Side-chain swaps in a nanobody designed against a high-potential iron-sulfur protein

The target is a high-potential iron-sulfur protein from Burkholderiales, a member of a family of small electron carriers.

Target sequence: MPHHPTRRTLLRALPAVCLPAVGLSPLGAQAQSLPLLQEDNPTARQLGYVADALRVDRQRFTQYAPGQTCRNCELYGGEAADSQGGCQLFYGVEVKAAGWCSAWKPKAP

Starting nanobody: QVQLQESGGGLVQPGGSLRLSCAASGLTSSILAGSWYRQAPGKERELVATTYAVNDATQYADSVKGRFTISRDNAKNTVSLQMNSLKPEDTAVYYCNLRALERGRLGEYWGQGTQVTVSS

Backbone model:
Amino acid sequence: MPHHPTRRTLLRALPAVCLPAVGLSPLGAQAQSLPLLQEDNPTARQLGYVADALRVDRQRFTQYAPGQTCRNCELYGGEAADSQGGCQLFYGVEVKAAGWCSAWKPKAP
Amino acid sequence: QVQLQESGGGLVQPGGSLRLSCAASGLTSSILAGSWYRQAPGKERELVATTYAVNDATQYADSVKGRFTISRDNAKNTVSLQMNSLKPEDTAVYYCNLRALERGRLGEYWGQGTQVTVSS
């Protein structure tokens, strides 16, 4: 599995501060998300990667069918609610869950 | 038809070096990811190293970091593993795994394995 830091923690709200109310900033460990794969990356261009599947080049990628996205791809490592996540083809970057590329394959039944 | 040819295995003394090579024939597009796995007798197959096309990223198993270097030659569709400072614990069959697009779809291909034996 590619590395995919999962967001695990909301920042904890700390005790309120006094007047003029000095609010305590929530401090917490957040899973740090990786940079997004850019569509102009040479490999991303080869794959036809787009951050939004509505922009798939359907003339070039005739296998594309509406409804296919990274979110439902076998290789995707994000959770259902995430807007981005890891992909088994990459290391050190994440993909948009709403995106698509030509390596898309359905999850095994 | 994509076929992988592994080479470079053999018998070597502890502290020695070997360079494994995995060449793909019949591949019409670039390698997206290339990996080496190994399996010692009585053990499960384990990932040794992976190279990725995006950003030329690499990953290594902790047991080989600093001793092994994976590389990719896109012009030759070849993935190589330079293995230095070999130890008896590195004795295993090494398998190449490549992921690449073929006819617009993701393919995954395995080599048949090459034996590496590190022994006095």

The site combines helical target residues T43, Q46 and L47 with loops bearing L37, Q88, L89, F90, Y91 and A103. All structures and binding effects described here are computed, and none is measured. Numbering is sequential along each chain, without an antibody scheme. Every swap is in the binder, and each step is made on the running best, initially the starting nanobody.

Step 1. Judged against the running best, the Y52R/R99F/L101I/L106F variant's predicted hold on the target is far looser. No reliable pose emerges. Binder Y52 in CDR2 had rested against target L89, F90 and Y91, a hydrophobic patch that probably suits a charged arginine poorly, but three CDR3 contact residues change too.

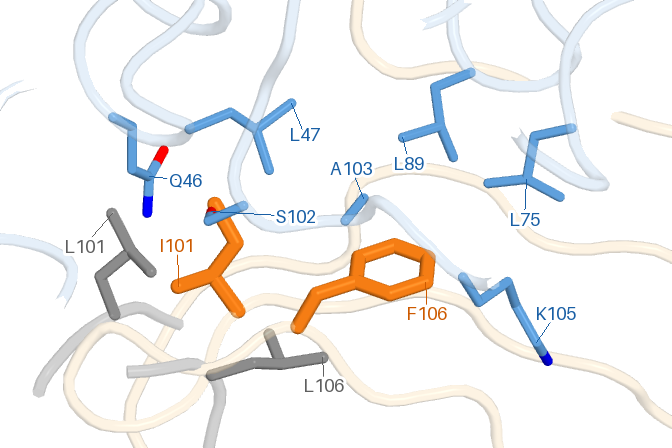
L106F and L101I near target L47, L89 and A103, with old side chains gray, new ones orange and target residues blue. These views use one predicted model apiece and draw its polar contacts as dashes; only those that persist from model to model count as bonds in the text.

Step 2. For S30H/R99T/L101N, the computed result is a large loss of binding, with no dependable pose. The swaps replace the binder's hydrogen-bond partners for target Q46 and Q88, and put a polar amide where leucine met target L47 and A103. Any of these could contribute.

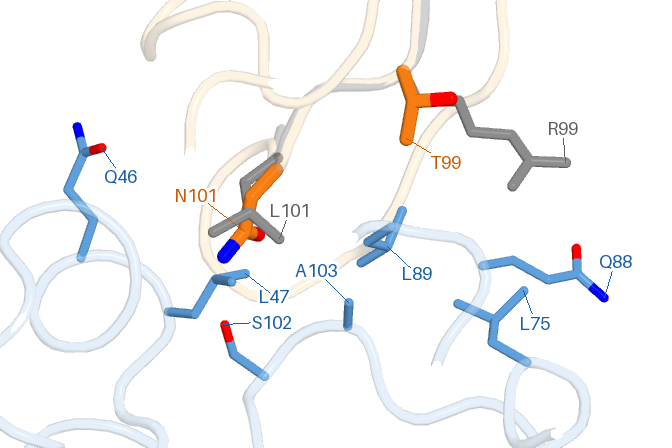
L101N and R99T, overlaid on the earlier pose, near target L47, Q88 and L89.

Step 3. Y52T/A53K/T58W is a large predicted loss for binding. The complex cannot be placed with confidence. In CDR2, threonine is probably too short to cover the patch beneath binder Y52, while bulky residues replace the alanine beside target T43 and the threonine grazing target Y91.

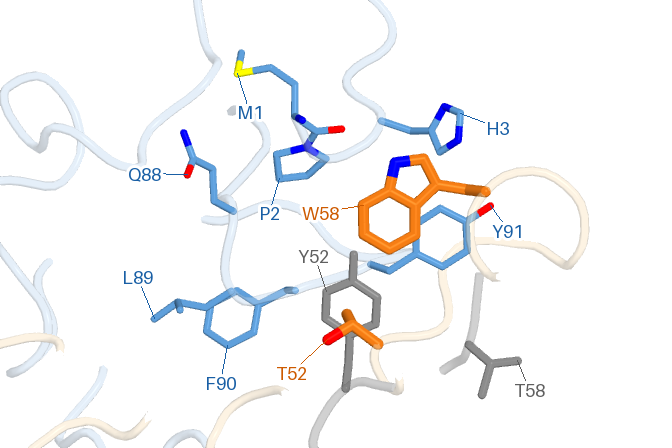
Y52T and T58W, overlaid on the earlier pose, with target L89, F90 and Y91.

Step 4. S30A/T58P/L101M/G104P is predicted to reduce affinity sharply. The pose is uncertain. Alanine lacks the hydroxyl that binder S30 offered target Q46, and two prolines may constrain the backbone, one where binder G104 bonded to target Q63.

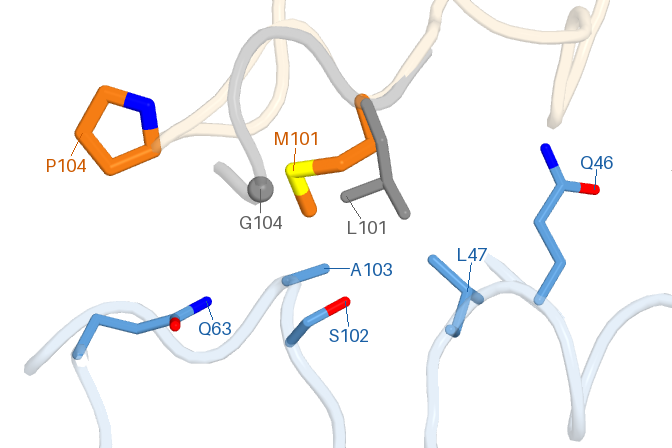
L101M and G104P with target L47, Q63 and A103.

Step 5. The A57K/L106Y variant's modelled hold is far looser. Binder K57 touches target Y91 as alanine did, and Y106 in CDR3 adds target L75 and K105 to the leucine's contacts with L89 and A103. These broader contacts do not explain the loss.

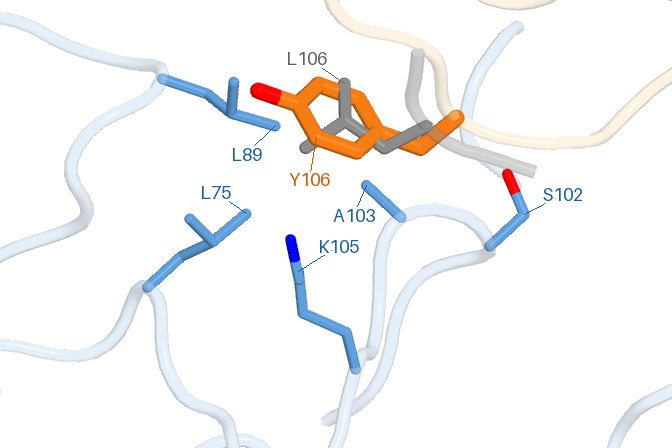
L106Y among target L75, L89, A103 and K105.

Step 6. For A33R/A57K/L106Y, the computed result is a gain in binding, and it becomes the running best. Only A33R separates it from step 5, so that CDR1 swap accounts for the difference. Alanine made no steady contact, whereas arginine hydrogen-bonds to the backbone of target Q88, plausibly anchoring the edge of the hydrophobic patch.

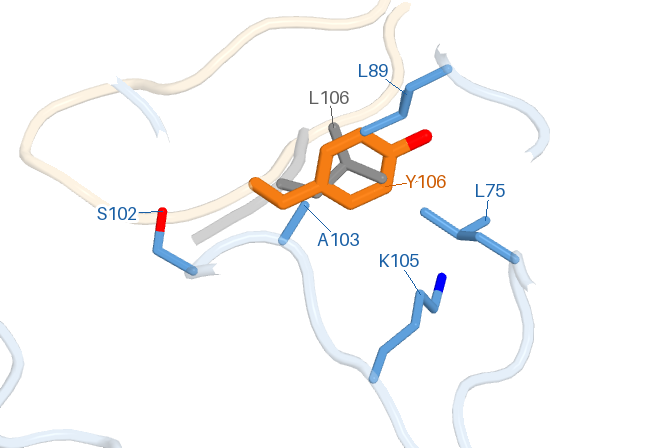
L106Y beside target L75, L89, A103 and K105.

Step 7. G104S/Y106N is a large predicted loss for binding. No trustworthy pose remains. Asparagine is unlikely to span target L75, L89, A103 and K105 as the tyrosine did, and serine may restrict CDR3 where it bonds to target Q63.

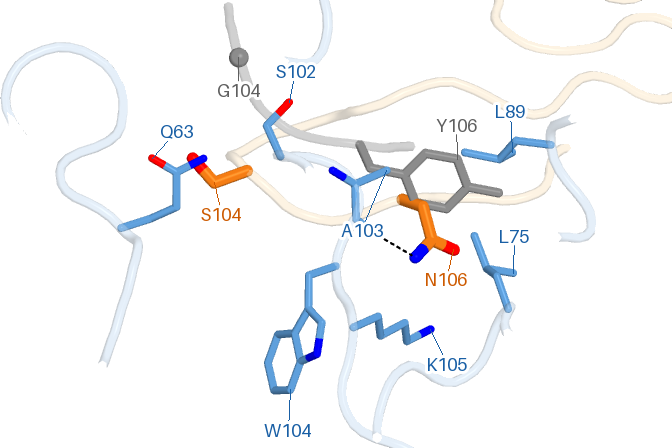
Y106N and G104S with target Q63, L75, L89, A103 and K105.

Step 8. L32E/K57P/G104T is predicted to reduce affinity greatly, leaving the pose unresolved. Glutamate puts a charge where binder L32 in CDR1 met target L47, a likely penalty. The other swaps may distort the binder's loops near target Y91 and Q63.

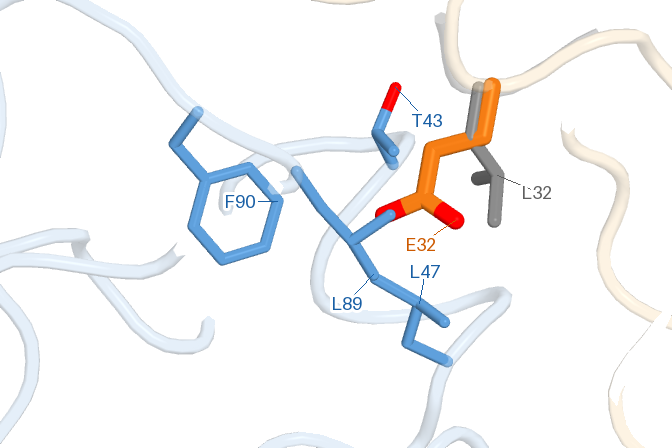
L32E, overlaid on the earlier pose, near target L47 and L89.

Step 9. The S30G/R33K/A53V variant's predicted hold is much looser, and its placement is unreliable. Binder S30 and A53 only brush target Q46 and T43 in the running best. Lysine keeps the charge of R33 but may not reproduce its bond to the target Q88 backbone, and valine may crowd the helix.

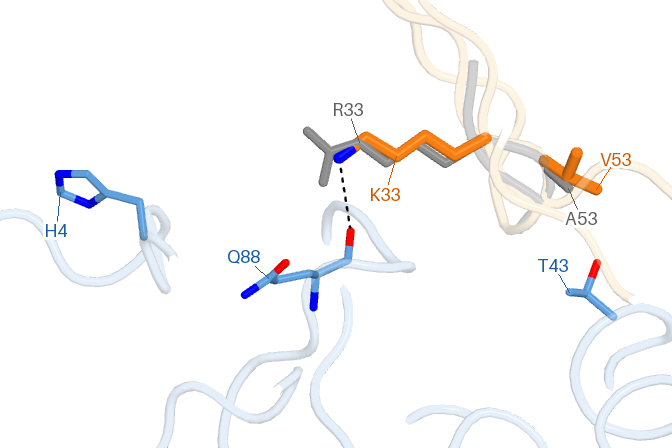
R33K and A53V with target T43 and Q88.

Step 10. For V54Y/R103E, the computed result is a gain in binding, and both swaps are carried forward. In CDR2, the tyrosine keeps valine's contacts with target L37 and F90, gives up T43 and reaches N41 and V93. Binder position 103 makes no steady contact before or after. Wider coverage by the ring is a plausible cause, although the charge reversal may also matter.

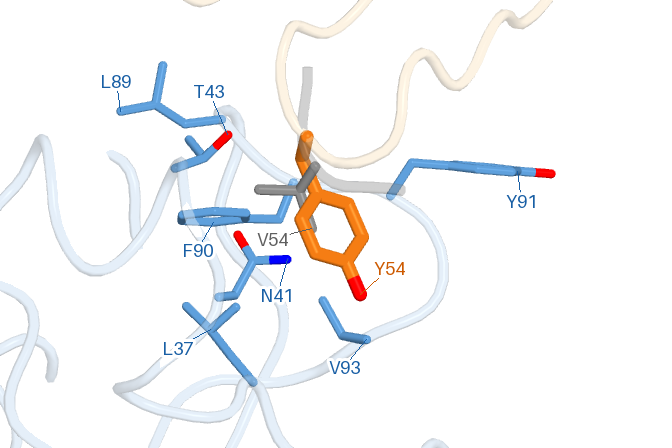
V54Y among target L37, N41, T43, F90 and V93.

Step 11. S30T/L101Y is a predicted loss for binding. Threonine keeps the hydrogen bond to target Q46 and lies closely against that residue. Tyrosine retains target L47, contacts Q46 and bonds to its backbone and to S102. The added contacts leave the loss unexplained.

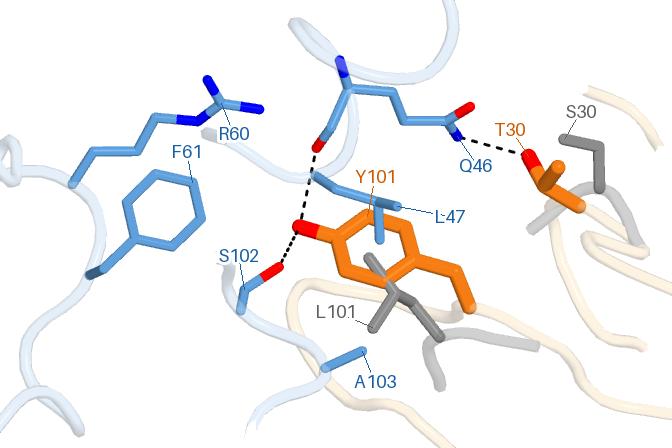
L101Y and S30T with target Q46, L47 and S102.

Step 12. K57S/R99L is predicted to reduce affinity severely. Serine still meets target Y91 and leucine still meets L89, but the arginine's hydrogen bond to target Q88 disappears. Leucine may offer too little in exchange, though its effect is not isolated.

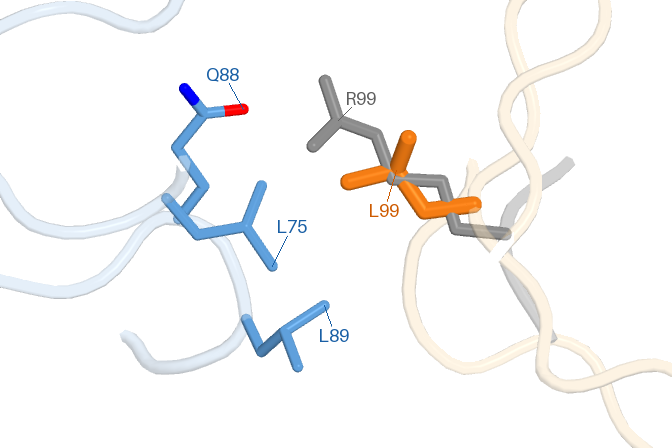
R99L near target L75, Q88 and L89.

Step 13. The Y52S/R105P variant's modelled hold is far looser, with no credible pose. Serine removes the ring covering target L89, F90 and Y91, and proline replaces a CDR3 arginine that leaned against target Q63.

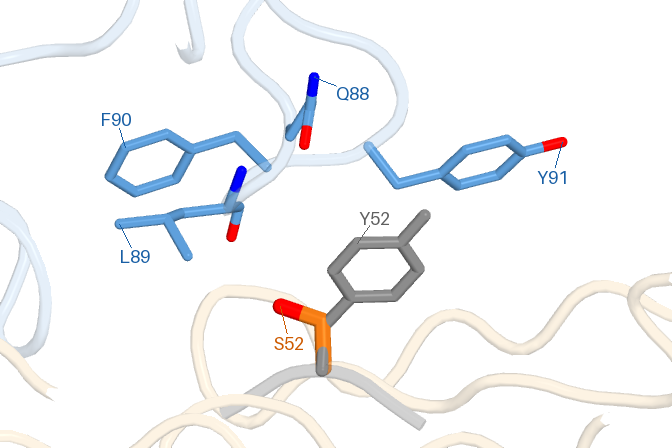
Y52S, overlaid on the earlier pose, with target L89, F90 and Y91.

Step 14. For S30H/G104P, the computed result is a loss of binding. Histidine still hydrogen-bonds to target Q46 and now rests against it, and proline keeps the backbone bond to target Q63. The contacts offer no clear reason for the decline.

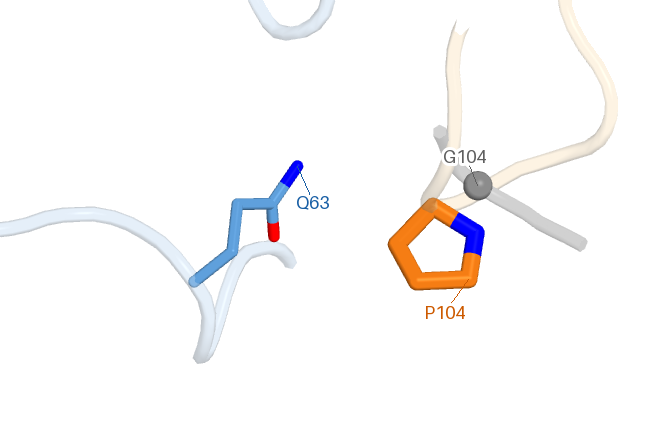
G104P beside target Q63.

Step 15. L32V/N55V/R105Y is a large predicted loss for binding. The pose becomes indeterminate. Valine shortens the binder's reach toward target L47 at position 32 and cannot make the side-chain hydrogen bond that N55 offered target N41. The arginine beside target Q63 is also gone.

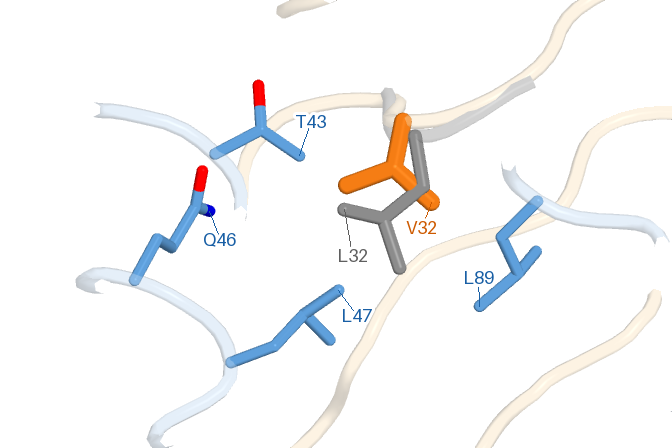
L32V, overlaid on the earlier pose, near target L47 and L89.

Step 16. Y52L/R99L/L101M/R105L is predicted to reduce affinity substantially. Binder L52 still touches all three of the tyrosine's partners, but L99 only skims target L75 and L89, M101 trades target L47 for S102 and A103, and L105 leaves target Q63. Binder R33 and position 99 both lose their bonds to target Q88, suggesting a broadly loosened interface.

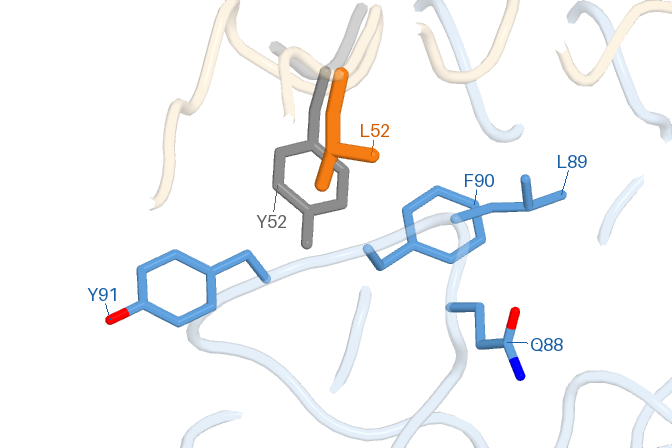
Y52L against target L89, F90 and Y91.

Step 17. The Y54Q/Q59L variant's predicted hold is neither firmer nor looser, and the running best stays. Glutamine drops target L37 and V93, keeps F90, meets T43 and makes backbone-mediated hydrogen bonds with N41 and Y91. Binder L59 keeps target Y91, binder N55 shifts its bond from N41 to the Y91 backbone, and binder Y106 loses target K105. New polar bonds may offset the lost nonpolar contact.

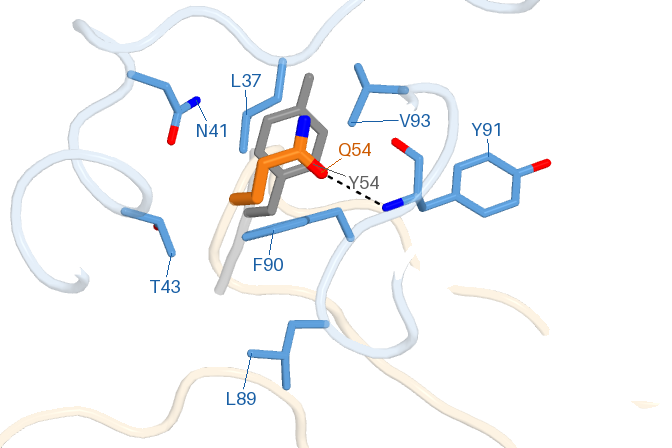
Y54Q among target L37, N41, T43, F90, Y91 and V93.

Step 18. For S30N/N55D/R99M/R105G, the computed result is a gain in binding, and it becomes the running best. The pose shifts. Binder N30 only grazes target Q46, D55 keeps the bond to target N41, and M99 gives up target Q88 but contacts both L75 and L89. Binder G105 leaves target Q63 and sits lightly along S102 to K105. Binder L101 gains target S102, while Y106 gains target E74 and a backbone-to-backbone bond with A103. Flexible glycine and methionine may let CDR3 settle closer, but no swap is isolated.

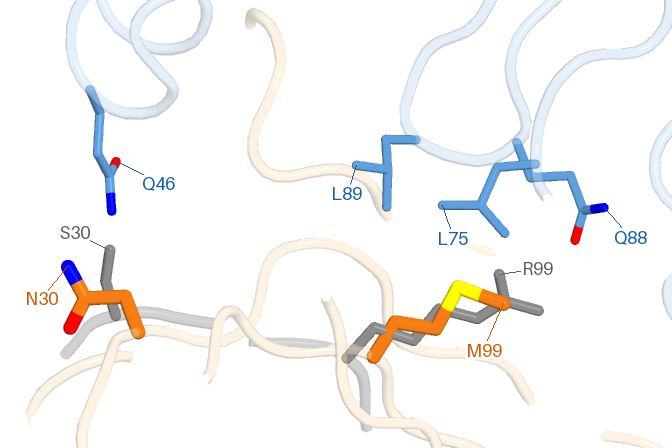
R99M and S30N with target Q46, L75, Q88 and L89.

The step 18 design is the overall best, with a confidently modelled interface and far better predicted binding than the start. It carries S30N/A33R/V54Y/N55D/A57K/R99M/R103E/R105G/L106Y.

Final nanobody: QVQLQESGGGLVQPGGSLRLSCAASGLTSNILRGSWYRQAPGKERELVATTYAYDDKTQYADSVKGRFTISRDNAKNTVSLQMNSLKPEDTAVYYCNLMALEEGGYGEYWGQGTQVTVSS

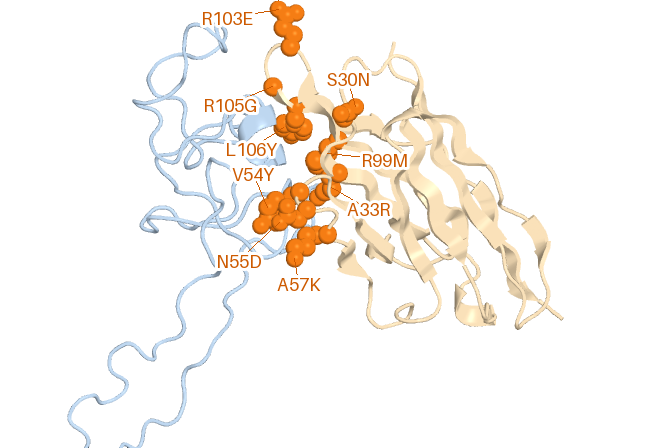
The final complex, with the target pale blue, the binder pale orange and side chains that differ from the start as orange spheres.

The predictions favor nonpolar cover for target L47, L75, L89, F90 and Y91, supplied by binder Y52, leucines at 32 and 101, and methionine at 99. Binder Y106 spans target E74, L75, A103 and K105, with backbone hydrogen bonds to the last two. Binder Y54 covers target L37, F90 and V93, although a variant with glutamine there fares about as well. At the rim, the models favor a hydrogen-bonding residue at binder 55 for target N41, a small alanine at 53 by target T43, and side chains at 57 and 59 that lie along target Y91. Arginine at binder 33 helps when introduced, though its bond to target Q88 is not among the final steady contacts.

The predictions disfavor variants that replace binder Y52, L32 or L101, shrink Y106, put leucine at 99 or introduce prolines, with the caution that each of these comes with other swaps. Extra contacts alone do not assure better predicted binding.